# Designing a minibinder for an Asticcacaulis acyl-CoA thioesterase

The target is an acyl-CoA thioesterase from Asticcacaulis.

Target sequence: MTDILFSHTDKVRDSEVDMHQGVNNSIYLQYLQHARHEFLRSAGVDIDVYVPVVMEAHIKYQAFMTANDNYRVDIRVTRERLTWHFLSDIVNVGTGKVAVSSDLHVVFFKDRRPSREEVLKLKALETQPLDPIVQEGAKVFAGNPE

Starting binder: DFEIDARDVFRLNGERVLSAALRNFNPPDVSVRFKPTLFYDDDDGDDPSLVFFFHVYLRDPDGKERRLDFVSVSRFRRS

Every structure and effect on binding described here comes from computation rather than experiment.

## The binder's first strand and helix

What happens when the binder's Pro36, resting on the target's Met55, becomes Gln, and Leu38, without a steady contact, becomes Ile?

Predicted affinity increases greatly, and this becomes the best design so far. Gln36 hydrogen-bonds to the target's backbone at Val54 and Met55, while Ile38 meets target Met55 and Phe109. Proline lacks a backbone NH, so replacing it probably extends the pairing between strands, though either mutation may contribute.

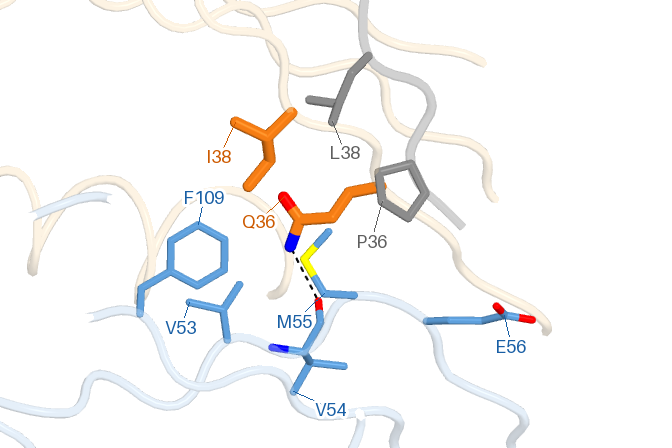
Pro36 to Gln and Leu38 to Ile near Val54, Met55 and Phe109, with old side chains gray, new ones orange and target residues blue. Here and below, any dashes link polar atoms that lie close in one sampled model; some don't hold up in repeat predictions, and the text doesn't count them.

Binder Phe10 lies against target Val53, Phe109 and Arg112, Lys35 grazes Met55 and Glu56, and Phe53 has no steady partner. What follows from Phe10 to Leu, Lys35 to Arg and Phe53 to Asn?

The variant underperforms in silico. Arg35 gains a salt bridge to target Glu56, but Leu10 retains only Phe109. Lost packing may matter, or Asn53 may unsettle the binder's own fold.

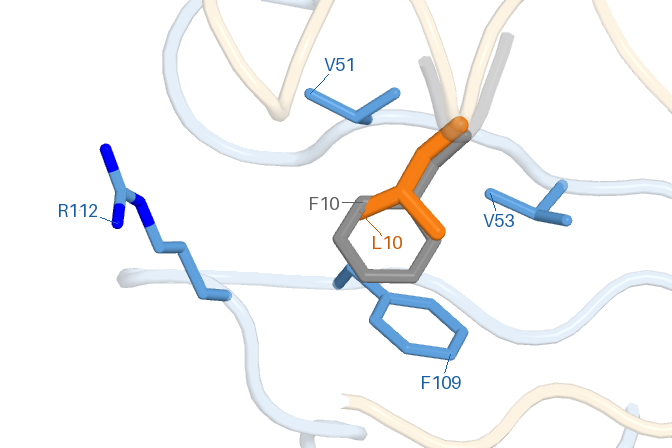
Phe10 to Leu beside target Val53, Phe109 and Arg112.

How do Leu18 to Ile, Leu22 to Val and Asp29 to Glu fare, where the leucines cover target Leu29, Leu22 also meets Asn25, Ser26 and Tyr61, and Asp29 pairs with Tyr61's backbone?

They are predicted to weaken binding sharply, and the binder cannot be placed reliably. Beta-branched Ile and Val suit helices less well than Leu and may fit this surface poorly.

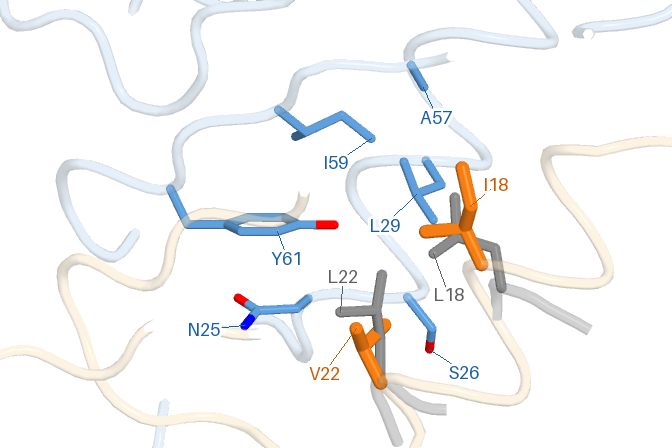
Leu18 to Ile and Leu22 to Val near target Asn25, Leu29 and Tyr61.

## The helix and the target's polar residues

Binder Arg7 touches target Asp48, Arg23's backbone hydrogen-bonds to Asn24, and Phe76 leans on Arg112. What do Arg7 to Asp, Arg23 to Asp and Phe76 to Tyr do?

Predicted affinity decreases steeply. Asp7 forms a salt bridge with target Arg112, but Asp23 loses the hydrogen bond and Tyr76 only brushes Arg112. The new charge pair apparently cannot compensate.

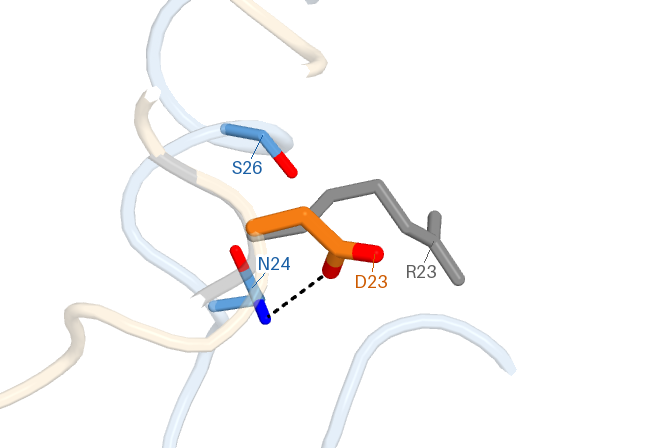
Arg23 to Asp beside target Asn24 and Ser26.

Binder Glu15 hydrogen-bonds to target Gln33, forms a salt bridge with Arg36 and touches Val54. What if it becomes Gln, alongside Arg23 to Gln by target Asn24 and Lys35 to His by Glu56?

This is predicted to diminish binding greatly. Gln15 trades those partners for target Leu29, Gln23 loses the bond to Asn24, and His35 stays marginal. A neutral amide cannot form a salt bridge, which may explain part of the loss.

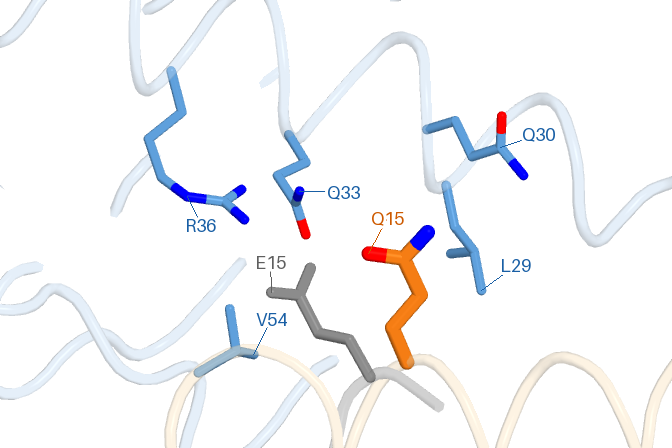
Glu15 to Gln near target Leu29, Gln33 and Arg36.

What about Glu15 to His, Leu18 to Tyr and Asp29 to Met, at positions contacting the target's Gln33 and Arg36, its Leu29 and its Tyr61, respectively?

The combination is predicted to be strongly deleterious. His15 touches target Gln33 without the salt bridge, Tyr18 scarcely reaches Leu29, and Met29 meets Asn25 instead of pairing with Tyr61. Both charge pairing and close fit seem to suffer.

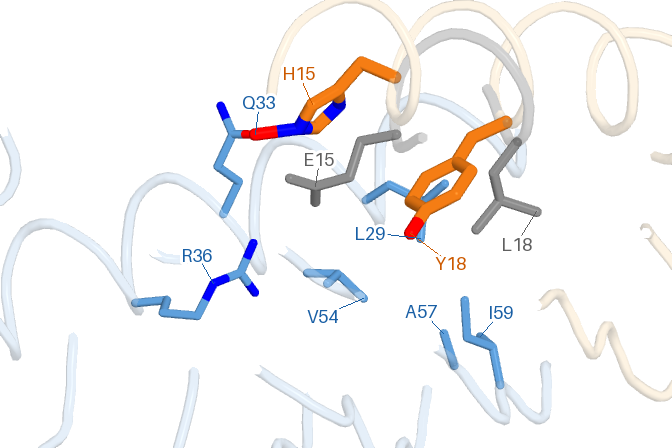
Glu15 to His and Leu18 to Tyr near target Leu29, Gln33 and Arg36.

Binder Arg23 bonds to target Asn24, Pro28 sits against Phe64, and Ser31 touches Lys60. How do Arg23 to Gln, Pro28 to Asp and Ser31 to Lys compare?

They underperform badly in silico, leaving the binding position uncertain. Asp28 may loosen the loop, and Lys31 could repel target Lys60.

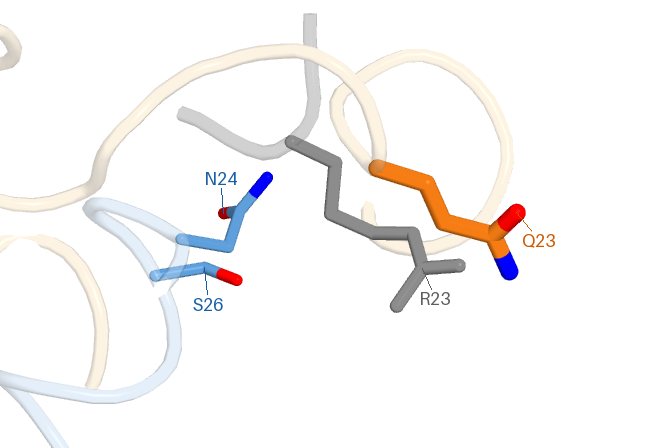
Arg23 to Gln, overlaid on the earlier design's pose, beside target Asn24 and Ser26.

What do Arg23 to Asp, by target Asn24, and Phe76 to Tyr, against Arg112, do with the binder's Arg7 left in place?

Predicted affinity again decreases steeply, so the earlier drop does not require Asp7. Tyr76 keeps its contact with target Arg112, while Asp23 loses the bond to Asn24. Aspartate's negative charge may be unfavorable near the helix's C-terminal end.

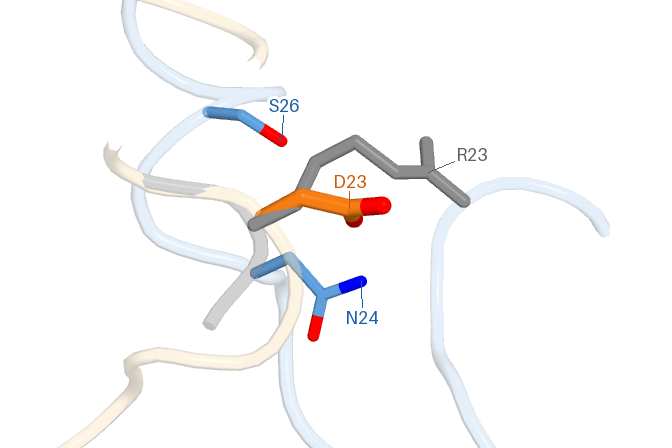
Arg23 to Asp with target Asn24 and Ser26.

## The surface around the target's Phe109

What comes of Phe10 to Val and Ile38 to Leu, both at positions touching target Phe109, together with Glu15 to His opposite target Arg36?

The variant is predicted to weaken binding greatly. Val10 leaves its patch, Leu38 keeps target Phe109 but loses Met55, and His15 shifts to Leu29. Valine may be too short, and the salt bridge is again missing.

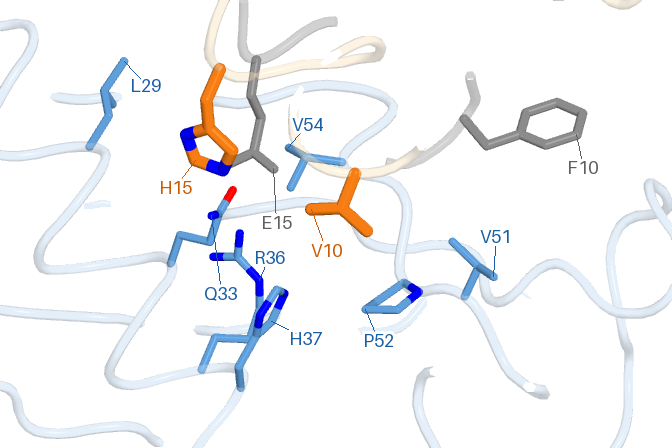
Glu15 to His and Phe10 to Val near target Gln33, Arg36 and Val51.

Binder Phe10 covers target Val53, Phe109 and Arg112, while Phe34 lies over Glu56 and pairs with Ala57. What is the effect of Phe10 to Tyr and Phe34 to Asn?

Predicted affinity decreases sharply, and no dependable arrangement emerges. Burying Tyr's hydroxyl may be costly, while Asn removes a large nonpolar surface and favors strands less.

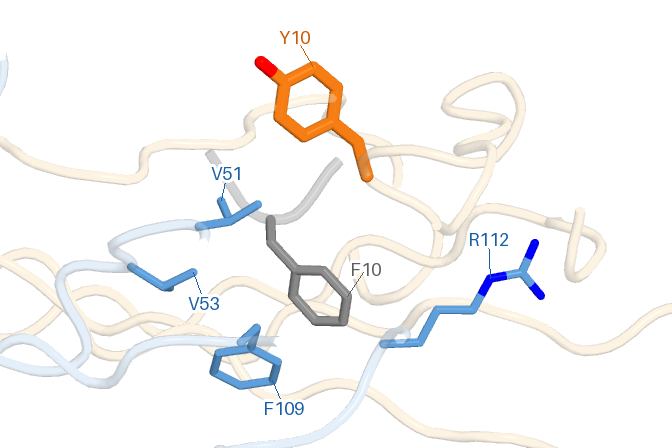
Phe10 to Tyr, overlaid on the earlier design's pose, near target Val53, Phe109 and Arg112.

Binder Arg11 bonds to target Ile47 and Asp48, Leu22 nestles against Leu29 and Tyr61, and Phe76 meets Arg112. What follows from Arg11 to Glu, Leu22 to Glu and Phe76 to Tyr?

The set is predicted to be highly deleterious, and the modelled placement is unreliable. Glu22 would put charge against nonpolar side chains, and Glu11 could repel target Asp48.

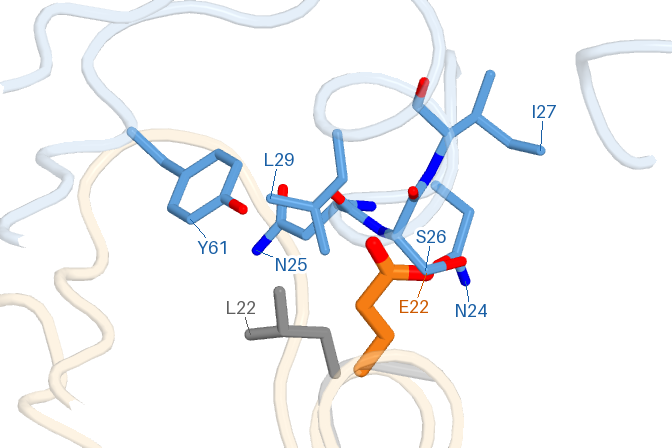
Leu22 to Glu, overlaid on the earlier design's pose, near target Asn25, Leu29 and Tyr61.

How do Phe10 to Met and Phe76 to Ile fare, replacing rings that both touch the target's Arg112?

They are predicted to diminish binding. Neither new side chain holds a steady contact, and binder Tyr40 loses its hydrogen bond to Arg112's backbone. This edge of the interface probably loosens.

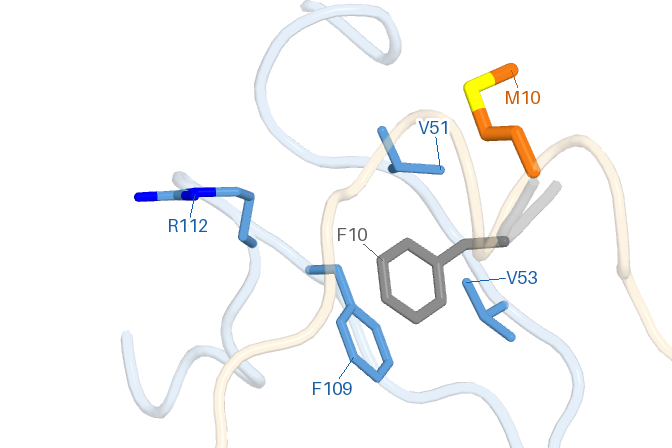
Phe10 to Met near target Val53, Phe109 and Arg112.

What happens with Phe10 to Leu at the target's Phe109 patch, Arg23 to Ser beside its Asn24, and Val30 to Met, where the binder pairs with and rests on its Tyr61?

The variant outperforms in silico and becomes the best design so far. Leu10 touches target Phe109, Ser23 preserves the backbone bond to Asn24, and Met30 keeps its hold on Tyr61. The contacts do not explain the gain, but Leu10 is evidently tolerated in this company.

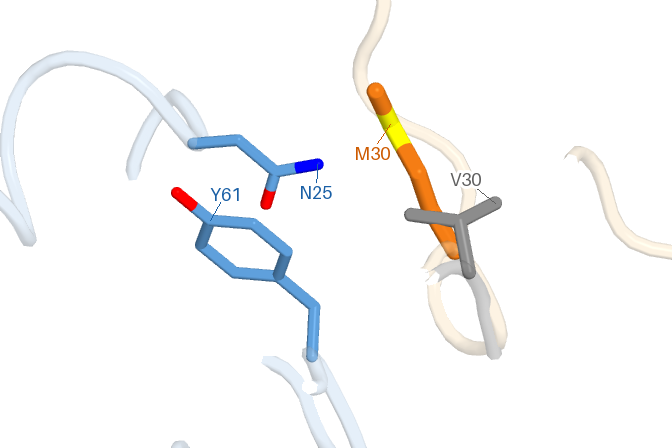
Val30 to Met beside target Asn25 and Tyr61.

## The rims of the interface

Binder Pro27 skims target Asn25, Tyr61 and Phe64, while Gln36 hydrogen-bonds to the backbone of Val54 and Met55. What do Pro27 to Ala and Gln36 to Arg do?

Predicted affinity decreases greatly. Ala27 gains a backbone hydrogen bond to target Asn25, but the binder's Arg36 merely rests on Met55. Its lost hydrogen bonds are the likelier cause.

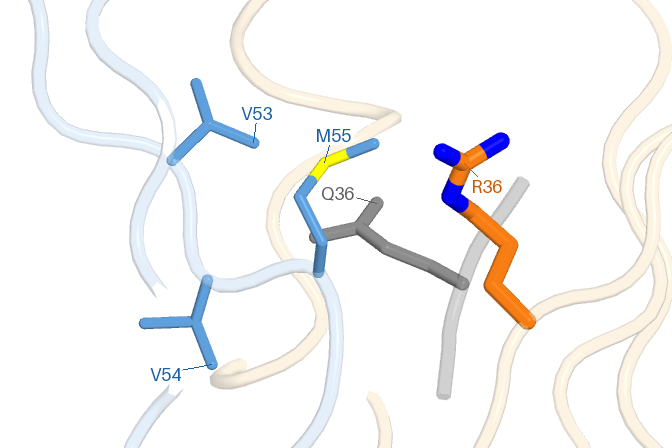
Gln36 to Arg beside target Val53, Val54 and Met55.

What if the binder's Gln36, bonded to target Val54 and Met55, instead becomes His, with Arg7 to His by target Asp48 and Val51, and Arg77 to Glu at a position without steady contacts?

This underperforms by a wide margin in silico. His36 preserves the hydrogen bonds, whereas His7 loses its partners and only grazes target Arg112. Position 7 is a plausible culprit, though it is not tested alone.

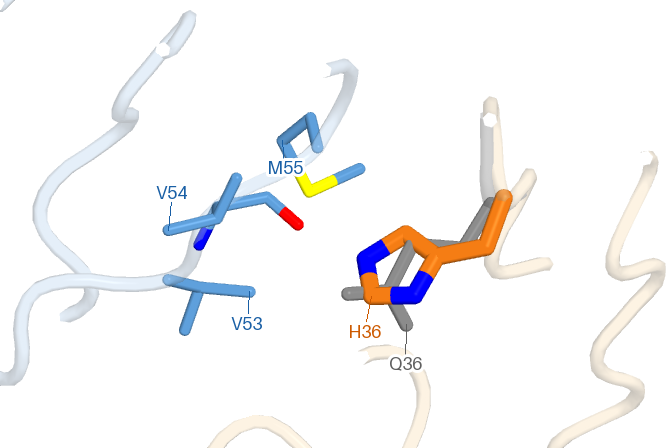
Gln36 to His beside target Val53, Val54 and Met55.

Binder Arg11 contacts target His37, Ile47, Asp48 and Val51, Pro27 skims Asn25, and Pro48 brushes Arg112. How do Arg11 to Ala, Pro27 to Ala and Pro48 to Leu compare?

They are predicted to boost binding, giving a new best design so far. Ala11 gives up the salt bridge to target Asp48, but Ala27 hydrogen-bonds to Asn25, binder Phe25 also engages Asn25, and Leu48 and Leu10 settle against Arg112. These gains may together outweigh the loss.

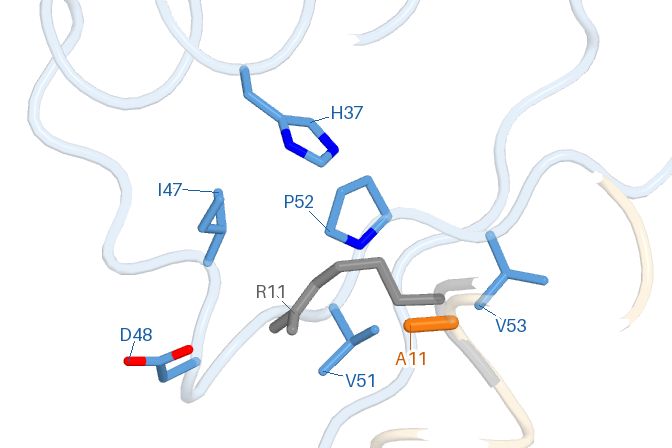
Arg11 to Ala near target His37, Asp48 and Val51.

Binder Ser23 bonds to target Asn24 through its backbone, and Phe76 now lacks a steady contact. What results from Ser23 to Asp and Phe76 to Tyr?

The pair is predicted to weaken binding. Asp23 hydrogen-bonds to target Ser26 instead, and Tyr76 to Arg112, while Leu10 loses Arg112. The new bonds seem to displace more useful contacts.

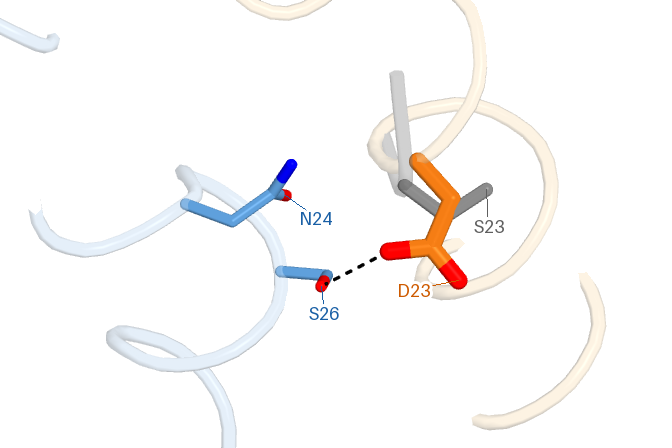
Ser23 to Asp beside target Asn24 and Ser26.

What about Arg66 to Ala, Ser72 to Ala and Phe76 to Tyr, all at binder positions without steady target contacts?

Predicted affinity decreases. The alanines stay clear of the target, and Tyr76 hardly reaches its Arg112. Small contact shifts elsewhere offer no clear explanation.

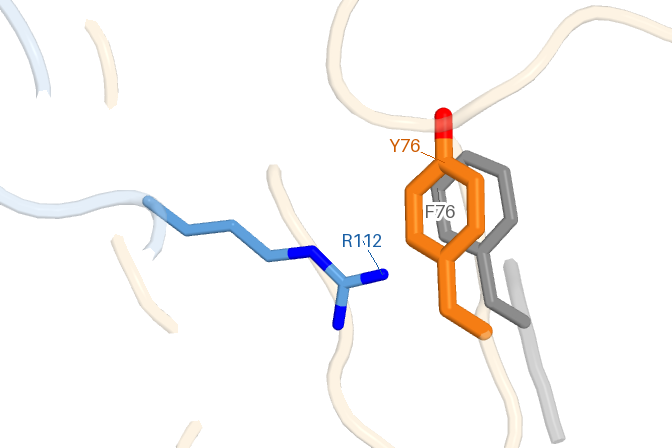
Phe76 to Tyr beside target Arg112.

## What this target wants from a binder

The best design overall carries Leu10, Ala11, Ser23, Ala27, Met30, Gln36, Ile38 and Leu48. It far outperforms the starting binder in silico, with a confidently modelled interface.

Final binder: DFEIDARDVLALNGERVLSAALSNFNAPDMSVRFKQTIFYDDDDGDDLSLVFFFHVYLRDPDGKERRLDFVSVSRFRRS

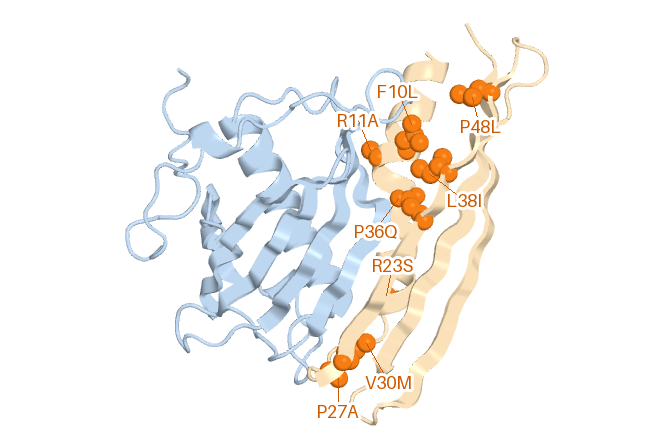
The final complex, with the target pale blue, the binder pale orange and side chains that differ from the start as orange spheres.

The predictions favor a binder strand, residues 29 to 36, paired with the target's backbone from Tyr61 to Met55. Along it they favor Met30 against target Tyr61, Phe34 over Ala57, Gln36 bonding to Val54 and Ile38 against Met55.

On the binder's helix, they favor acidic Glu15 facing target Gln33 and Arg36, leucines at 18 and 22 over Leu29, and Leu or Phe at 10 against Phe109. Arg7 stays near target Asp48, although Arg11's salt bridge there appears dispensable. Ser23 and Ala27 supply backbone bonds to target Asn24 and Asn25, while Tyr40 and Leu48 flank Arg112.

Because mutations come in groups, the cautions are inferences. The predictions disfavor neutralizing Glu15, replacing Leu18 or Leu22, Asp or Gln at 23, Pro or Arg at 36, and Tyr at 76. A new salt bridge or hydrogen bond at the rim is no guarantee of higher predicted affinity.